Q: How does a small protein hold on to a site made largely of loops, where greasy side chains sit among charges and exposed backbone?

A: It has to cover the nonpolar patches while giving the polar groups partners to replace water. That is the task on spore coat protein Z, from Bacillaceae. All structures and binding effects here are computational predictions, with no experimental measurement behind them.

Q: The target sequence is: MAEITTGPFRAPANILGAPGVAPNFLIIVLKNPTNETQEVRVEVHECPGPNAPVIPPGARCATSAETVETLICNEIVLINSDRCRDVFVTVTAGNIYRVTISGDIDLKAEKVEVSVVGTDAQFRFHDPSMFFRHEDFIKVDDDDDDDDD

The starting minibinder, 77 residues long, is: GRRRRRRRRHQIFIVLDDVDYAALSELIQLLQELLADDDDDDDDSVDIYLRYRLGGREYSTMFRYDYRTKEWSSWLI

The two are predicted to dock like this:
């Protein structure tokens, strides 16, 4: 069993190509192309935002105050052979999100396949800044062998 | 005889190299303004298939304008 994640990303104020339209959902799309039943856990974490610091005159950077990460989705998903399932998560424009998936999934996409897309409340628009293909995930693993030489 | 509803979709394919977000946003806005002003009553919609690279990642987005509803939509492919 492995664990993969998008890493953090921000829901934009407006969806690209749709001025005045905010993102409202993340859709985590899962497909089991294998001949066995597969199981994954989908976790989504949220940090409040936007959290812009004041940048002092003459500076080019500043760090915001810390915010608290909250687990807003924790779904166990069973997917039978040759089936698809979606997990829908409500999001707020400006907030930071992180999608983490564990179980019968890995970076090689040998079991469950995944993509993530962000959309508005009416499912009319997709935004590239909230779009992750399976290959865009990274491995979050490291409880295994810490004494590798 | 049987009546068949004829569906008419105008398709446009655009391929871009690396773009920054602001340039991409301006291009999409210009395309949307240009095509929404088109008075072609024969088509049900116009579809723009836009392939682009943003931040080193390749994307394909289909933008659709429905001439009846006068609404845009977009889908990552």
């Amino acid at each position: 069993m492995a664990e993969i994640t998008t890493g953090p990303f921000r829901a934009p104020a407006n969806i690209l190509g749709a001025p005045g339209v905010a993102p409202n959902f993340l859709i985590i799309v899962l497909k089991n192309p294998t001949n066995e039943t597969q199981e994954v856990r989908v976790e989504v974490h949220e940090c409040p935002g936007p959290n812009a610091p004041v940048i002092p005159p003459g500076a080019r950077c500043a760090t915001s105050a810390e915010t608290v990460e909250t687990l807003i989705c924790n779904e166990i998903v069973l997917i039978n052979s040759d089936r698809c399932r979606d997990v829908f998560v409500t999001v707020t424009a400006g907030n930071i999100y992180r999608v983490t998936i564990s179980g019968d999934i890995d970076l090689k996409a040998e079991k469950v396949e995944v993509s993530v897309v962000g959309t508005d409340a009416q499912f009319r628009f997709h935004d590239p800044s909230m779009f992750f293909r399976h290959e865009d995930f990274i491995k979050v693993d490291d409880d295994d062998d810490d004494d590798d030489d | 005889g049987r009546r068949r509803r004829r569906r008419r979709r105008h398709q446009i394919f655009i391929v871009l190299d690396d773009v920054d977000y602001a340039a991409l946003s301006e291009l999409i806005q210009l395309l949307q303004e240009l095509l929404a002003d088109d008075d072609d009553d024969d088509d049900d919609s116009v579809d723009i298939y836009l392939r682009y690279r943003l931040g080193g990642r390749e994307y394909s987005t289909m933008f659709r304008y429905d001439y009846r509803t006068k609404e845009w939509s977009s889908w990552l492919i």

How do they meet?

A: The binder's first helix rests against target Leu16 and Gly17. Its third strand reaches target Pro128, Phe131, Arg133 and Asp136, and its fourth runs along the target loop beginning at Arg124. Each round makes swaps in the binder and is compared with the running best.

Q: What does Leu76His do, in the fourth strand?

A: It is expected to reduce affinity. Histidine keeps leucine's backbone hydrogen bond to target His126 and its packing against His126, Asp127, Pro128 and Phe131, and adds a hydrogen bond to the Asp127 backbone. That may not repay the cost of burying a polar ring.

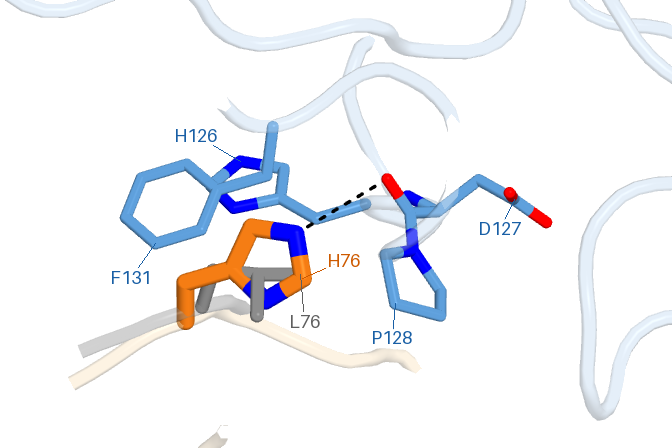
Leu76His beside target His126, Asp127, Pro128 and Phe131, with the old side chain gray, the new one orange and target residues blue. Each close-up shows one of several predicted models, with close polar atoms joined by dashes; the description keeps to bonds found in a majority of the models.

Q: And Tyr52Arg+Leu76Phe?

A: Predicted affinity falls sharply, and the binder has no reliable placement. Tyr52, in the second strand, only grazed target Leu16 and Pro128. Either a charge there or a bulkier ring at 76 could be responsible.

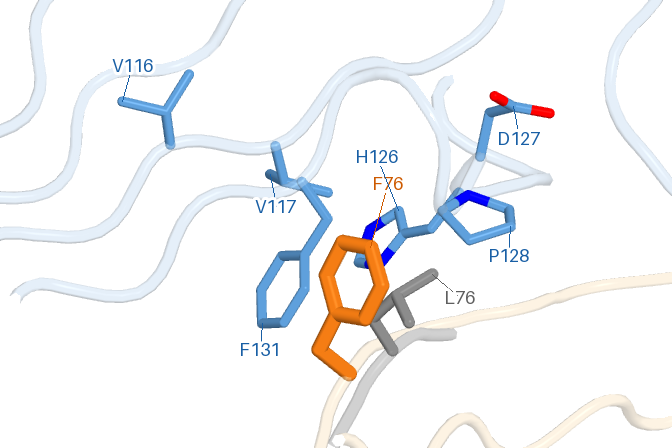
Leu76Phe overlaid on the earlier pose, near target His126, Asp127, Pro128 and Phe131.

Q: What about Ser74Arg?

A: It is predicted to be very harmful, leaving the complex uncertain. Ser74 pairs its backbone with target Arg124 and His126, and its hydroxyl also bonds to the His126 backbone. Arginine lacks that hydroxyl and is probably too long for such close quarters.

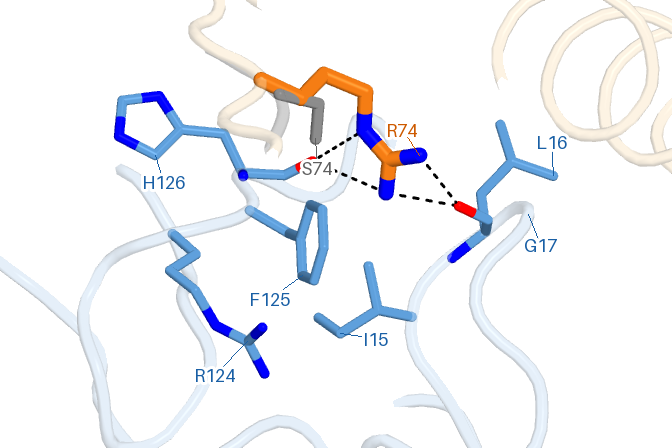
Ser74Arg with target Leu16, Arg124, Phe125 and His126.

Q: How does Tyr59Ile+Trp72Glu fare?

A: It is expected to be a weaker binder. In the third strand, Tyr59 covered target Pro128 and Phe131, whereas isoleucine reaches only Pro128. Glu72 keeps tryptophan's backbone bond to target Arg124 and still touches Phe125, but offers less nonpolar surface. Losing either aromatic side chain could matter.

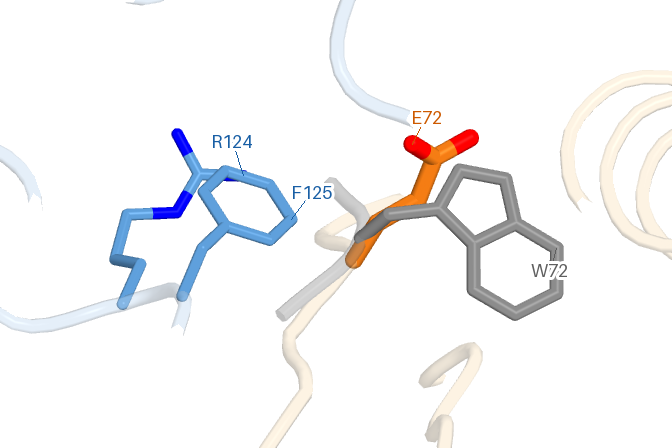
Trp72Glu beside target Arg124 and Phe125.

Q: What happens with Ile28Phe+Trp75Leu?

A: The pair is expected to reduce affinity greatly, and no dependable pose emerges. Ile28, on the helix, lay against target Leu16, and Trp75 against target His126. Crowding at the former or lost ring contact at the latter might explain it.

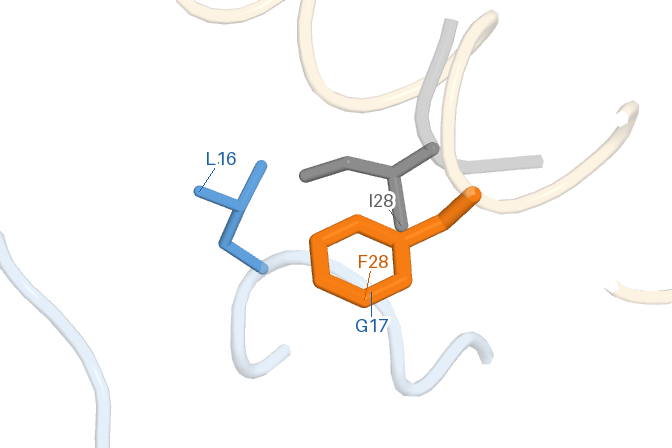
Ile28Phe superimposed on the earlier pose, by target Leu16 and Gly17.

Q: And Ser73Pro+Leu76Glu?

A: Predicted affinity drops steeply, with no settled arrangement of the chains. Ser73 only brushed target Arg124 and Phe125, but proline could distort its strand. Glutamate at 76 would bring a charge to the patch around target Pro128 and Phe131.

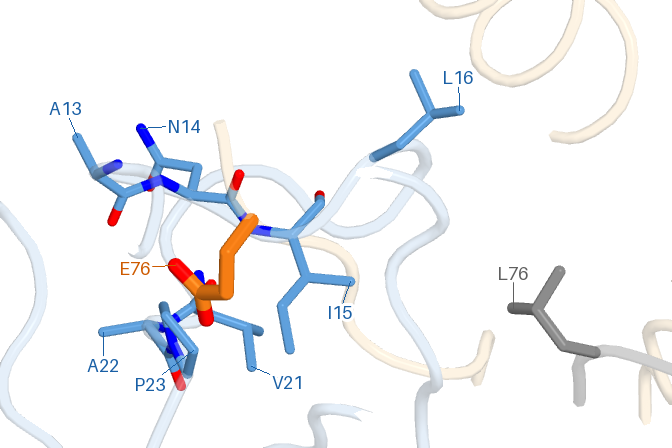
Leu76Glu laid over the earlier pose, with target Asn14, Ile15 and Leu16 among the residues drawn.

Q: What does Ile28Leu do?

A: It is predicted to be harmful. Leucine still meets target Leu16 and also reaches Gly17, while binder Leu54 gains contact with target Pro128. These contacts do not explain the loss.

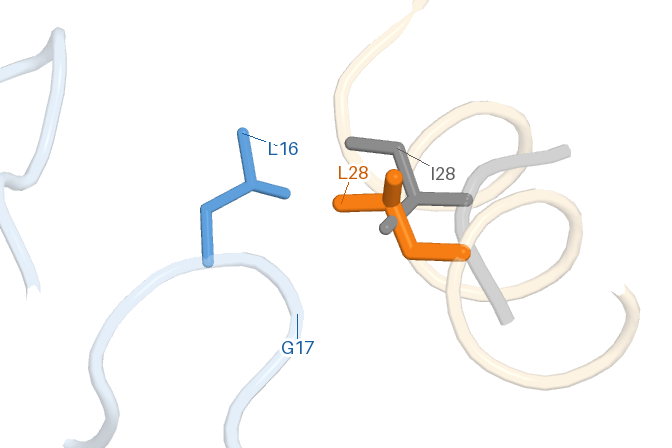
Ile28Leu next to target Leu16 and Gly17.

Q: And Ile28Val?

A: Predicted affinity rises, making this the running best. Valine keeps the contact with target Leu16, binder Phe63 now joins it there, and Leu54 meets target Pro128. Since Leu54 did that with leucine too, a likelier explanation is that the smaller side chain lets its neighbours settle around Leu16.

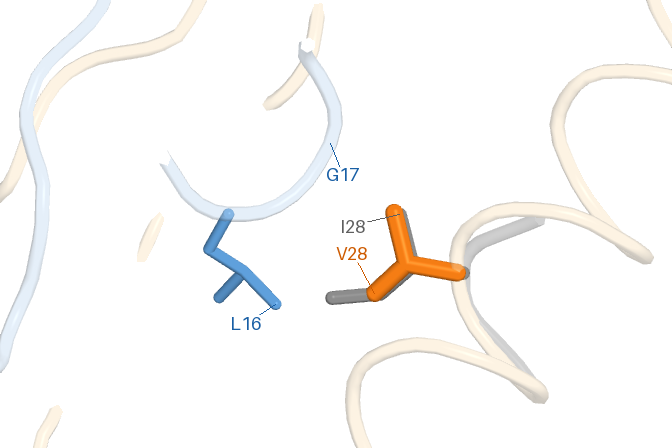
Ile28Val next to target Leu16 and Gly17.

Q: With Val28 in place, what about Tyr52Ala+Leu76Gln?

A: This is expected to be a much weaker binder, and its position on the target is unclear. Tyr52 was now resting on target Pro128, as was Leu76. Shrinking one and making the other polar plausibly strips away the proline's nonpolar cover.

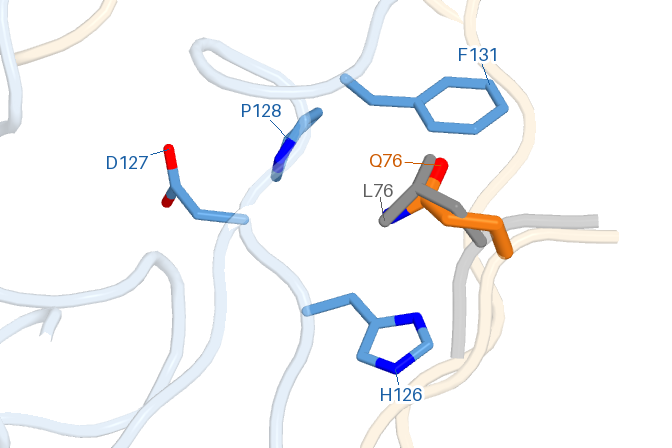
Leu76Gln with target His126, Asp127, Pro128 and Phe131.

Q: How about Tyr59Phe+Leu76Ile?

A: The pair is expected to enhance affinity, and both swaps carry forward. Phe59 covers target Pro128 and Phe131 as tyrosine did, Ile76 keeps leucine's contacts, and binder Arg57 gains a hydrogen bond to the Pro128 backbone. Shedding a hydroxyl or reshaping the aliphatic side chain may improve the fit, but neither swap appears alone.

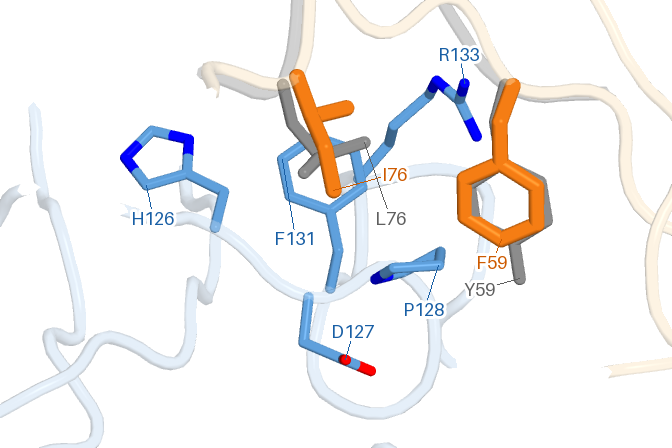
Tyr59Phe and Leu76Ile among target His126, Asp127, Pro128, Phe131 and Arg133.

Q: What does Arg5Gly do?

A: Predicted affinity is about unchanged, and the swap is not kept. Neither residue makes lasting contact with the target from this loop.

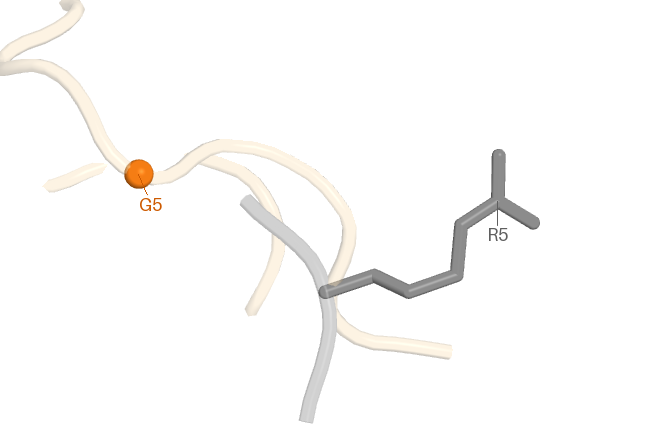
Arg5Gly with the old binder overlaid on the new pose and no target residue near enough to draw.

Q: And Leu35Val+Thr61His?

A: This is expected to be a stronger binder and becomes the running best. Helix position 35 stays clear of the target. In the third strand, Thr61 had no steady partner, but histidine hydrogen-bonds to the backbone of target His126. Binder Val28 also firms up its contact with target Leu16. The new bond is a plausible cause, though Val35 could contribute indirectly.

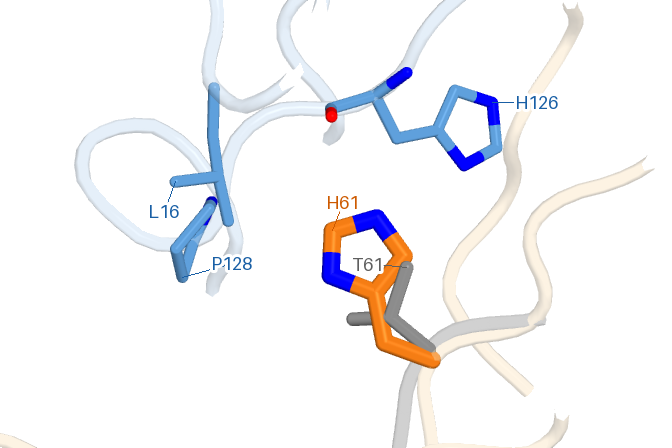
Thr61His near target Leu16, His126 and Pro128.

Q: What comes of Leu24Gly+Glu58Asp?

A: Predicted affinity falls. Asp58 preserves the backbone bond to target Arg133, but glycine gives up Leu24's packing on target Leu16. Binder Leu27 picks up Leu16 and Val28 reaches target Gly17 and Pro19, while binder Tyr21 loses its hydrogen bonds to target Asp127 and the backbones of Asn14 and Leu16. This suggests the helix shifts, perhaps loosened by glycine.

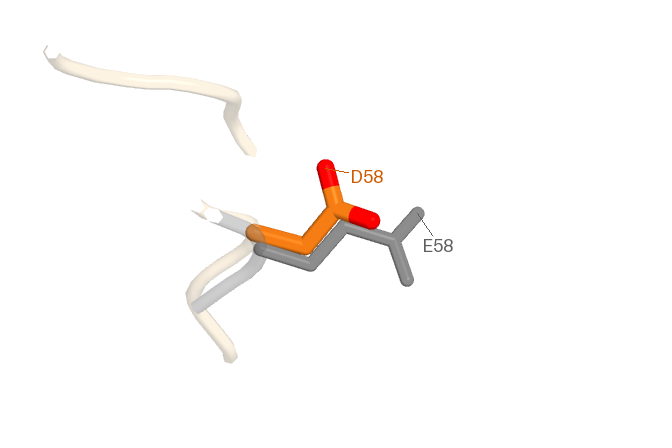
Glu58Asp, with no target residue close enough to show.

Q: What about Asp39Pro+Ile77Gln?

A: It is predicted to be harmless but no help, so the running best stands. Both sit in loops and had no steady target contact. Pro39 still has none, Gln77 just skims target Phe131 and Arg133, and binder Ile76 picks up contact with target Asp127.

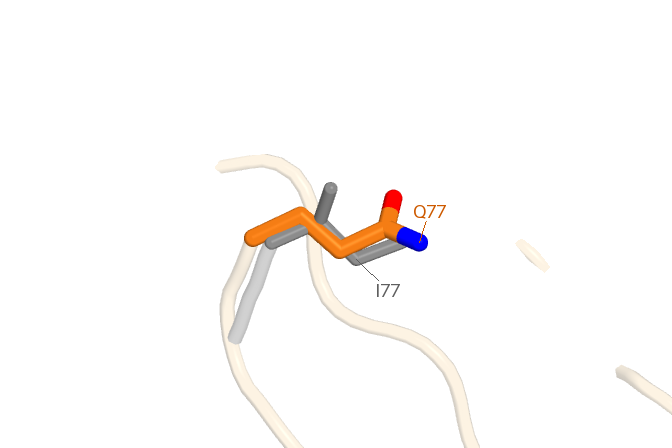
Ile77Gln, with no target residue within drawing range.

Q: And Asp37Asn?

A: Expected affinity stays about level, and the swap is left behind. This helix position has no stable contact with the target, charged or neutral.

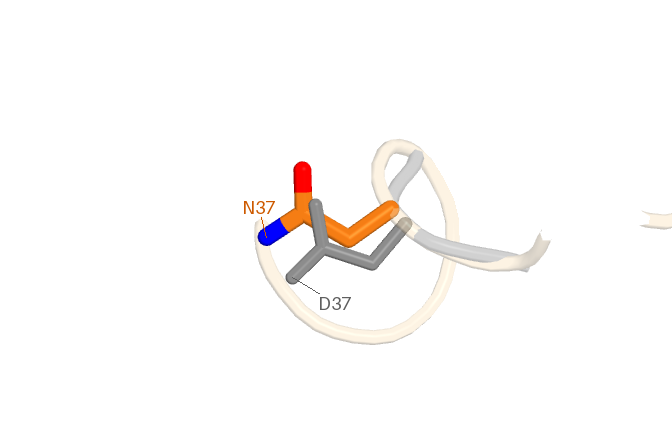
Asp37Asn, with no target residue near enough to appear.

Q: How does Tyr52Glu+Trp72Gln fare?

A: It is predicted to be severely harmful, with no trustworthy pose. Tyr52 lay on target Pro128 and Trp72 on target Phe125. Flexible polar side chains probably cover these rings poorly, though the two effects cannot be separated.

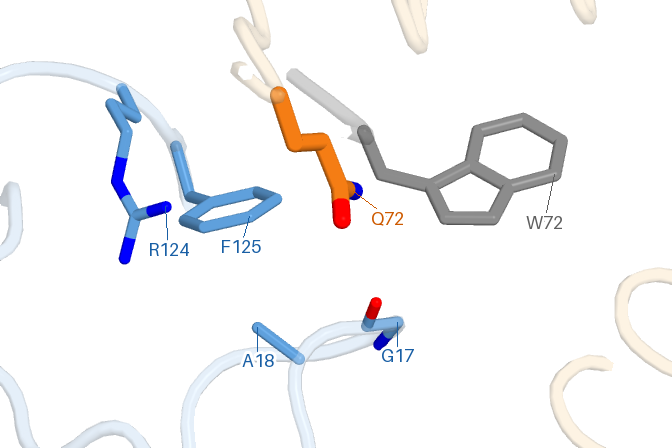
Trp72Gln placed on the earlier pose, near target Arg124 and Phe125.

Q: What does Ile77Gln do by itself?

A: Predicted affinity hardly moves, and Ile77 stays. Again glutamine glances off target Phe131 and Arg133 while Ile76 touches target Asp127, apparently to little effect.

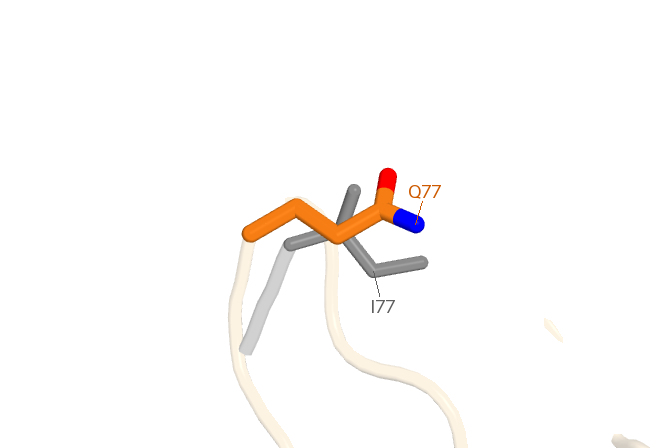
Ile77Gln, with no target residue close enough to draw.

Q: And Leu24Tyr+Ser74Glu?

A: Expected affinity falls a long way, and the binding mode becomes uncertain. Tyrosine may crowd target Leu16, where Leu24 fitted. Glutamate, like arginine earlier, replaces the small hydroxyl at the target His126 backbone with a long charged side chain.

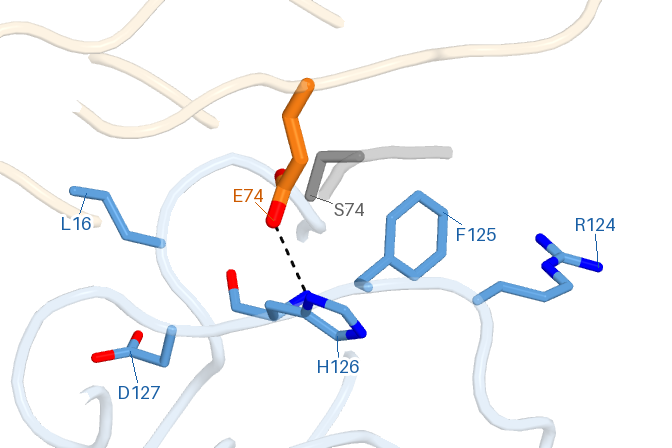
Ser74Glu with target Leu16, Arg124, Phe125, His126 and Asp127.

Q: What about Leu24Arg+Ile76Phe?

A: A far weaker binder is expected, without a convincing placement. Arginine puts a charge where leucine met target Leu16, and phenylalanine adds bulk where Ile76 met target His126, Pro128 and Phe131. Either could disrupt the fit.

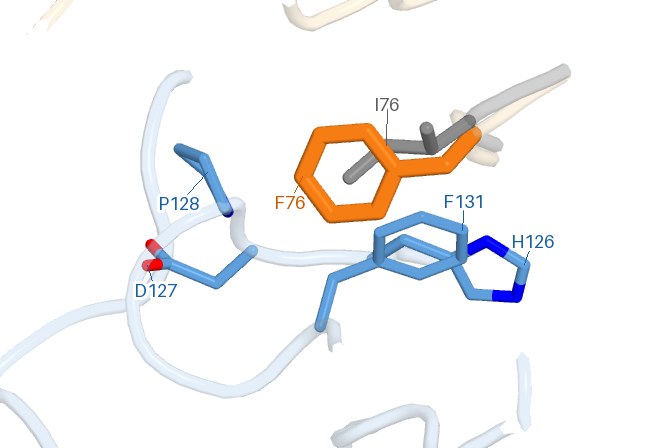
Ile76Phe overlaid on the earlier pose, beside target His126, Asp127, Pro128 and Phe131.

Q: Which design is best overall?

A: The one carrying Ile28Val+Leu35Val+Tyr59Phe+Thr61His+Leu76Ile. Its interface is modelled with confidence, and it is expected to bind far more strongly than the start.

Its sequence is: GRRRRRRRRHQIFIVLDDVDYAALSELVQLLQELVADDDDDDDDSVDIYLRYRLGGREFSHMFRYDYRTKEWSSWII

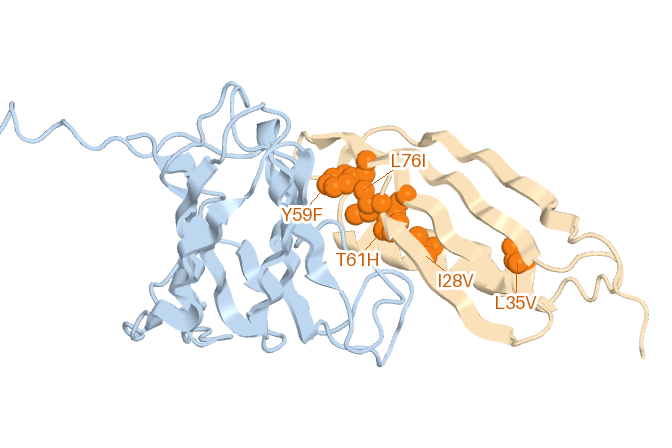
The whole final complex, with the target pale blue, the binder pale orange and side chains that differ from the start as orange spheres.

Q: So what does this target want from a binder?

A: The predictions favor close nonpolar packing in two places. Target Leu16 is surrounded by binder Tyr21, Leu24, Val28 and Phe63, with valine preferred at 28 over isoleucine or leucine. Target Pro128 is covered by Tyr52, Leu54, Phe59 and Ile76, the last two also meeting Phe131. That patch appears to suit a ring at 59 and a branched aliphatic side chain at 76. Nearby, Trp72 and Trp75 lie on target Phe125 and His126.

The favored polar contacts mostly go to target backbone: small Ser74 along Arg124 and His126, His61 to His126, Tyr21 to Asn14 and Leu16, Gln32 to Gly17, and Arg57 to Pro128 and Phe131. Arg57 also forms a salt bridge with target Asp136, and the backbone of Glu58 bonds to target Arg133.

The predictions argue against long charged residues at 74 and polar ones at 76. Less certainly, since those swaps came in pairs, they discourage rings at 24, 28 or 76, glycine or arginine at 24, proline at 73, and giving up the aromatics at 52, 59, 72 and 75. The swaps tried at 5, 37, 39 and 77 make little predicted difference.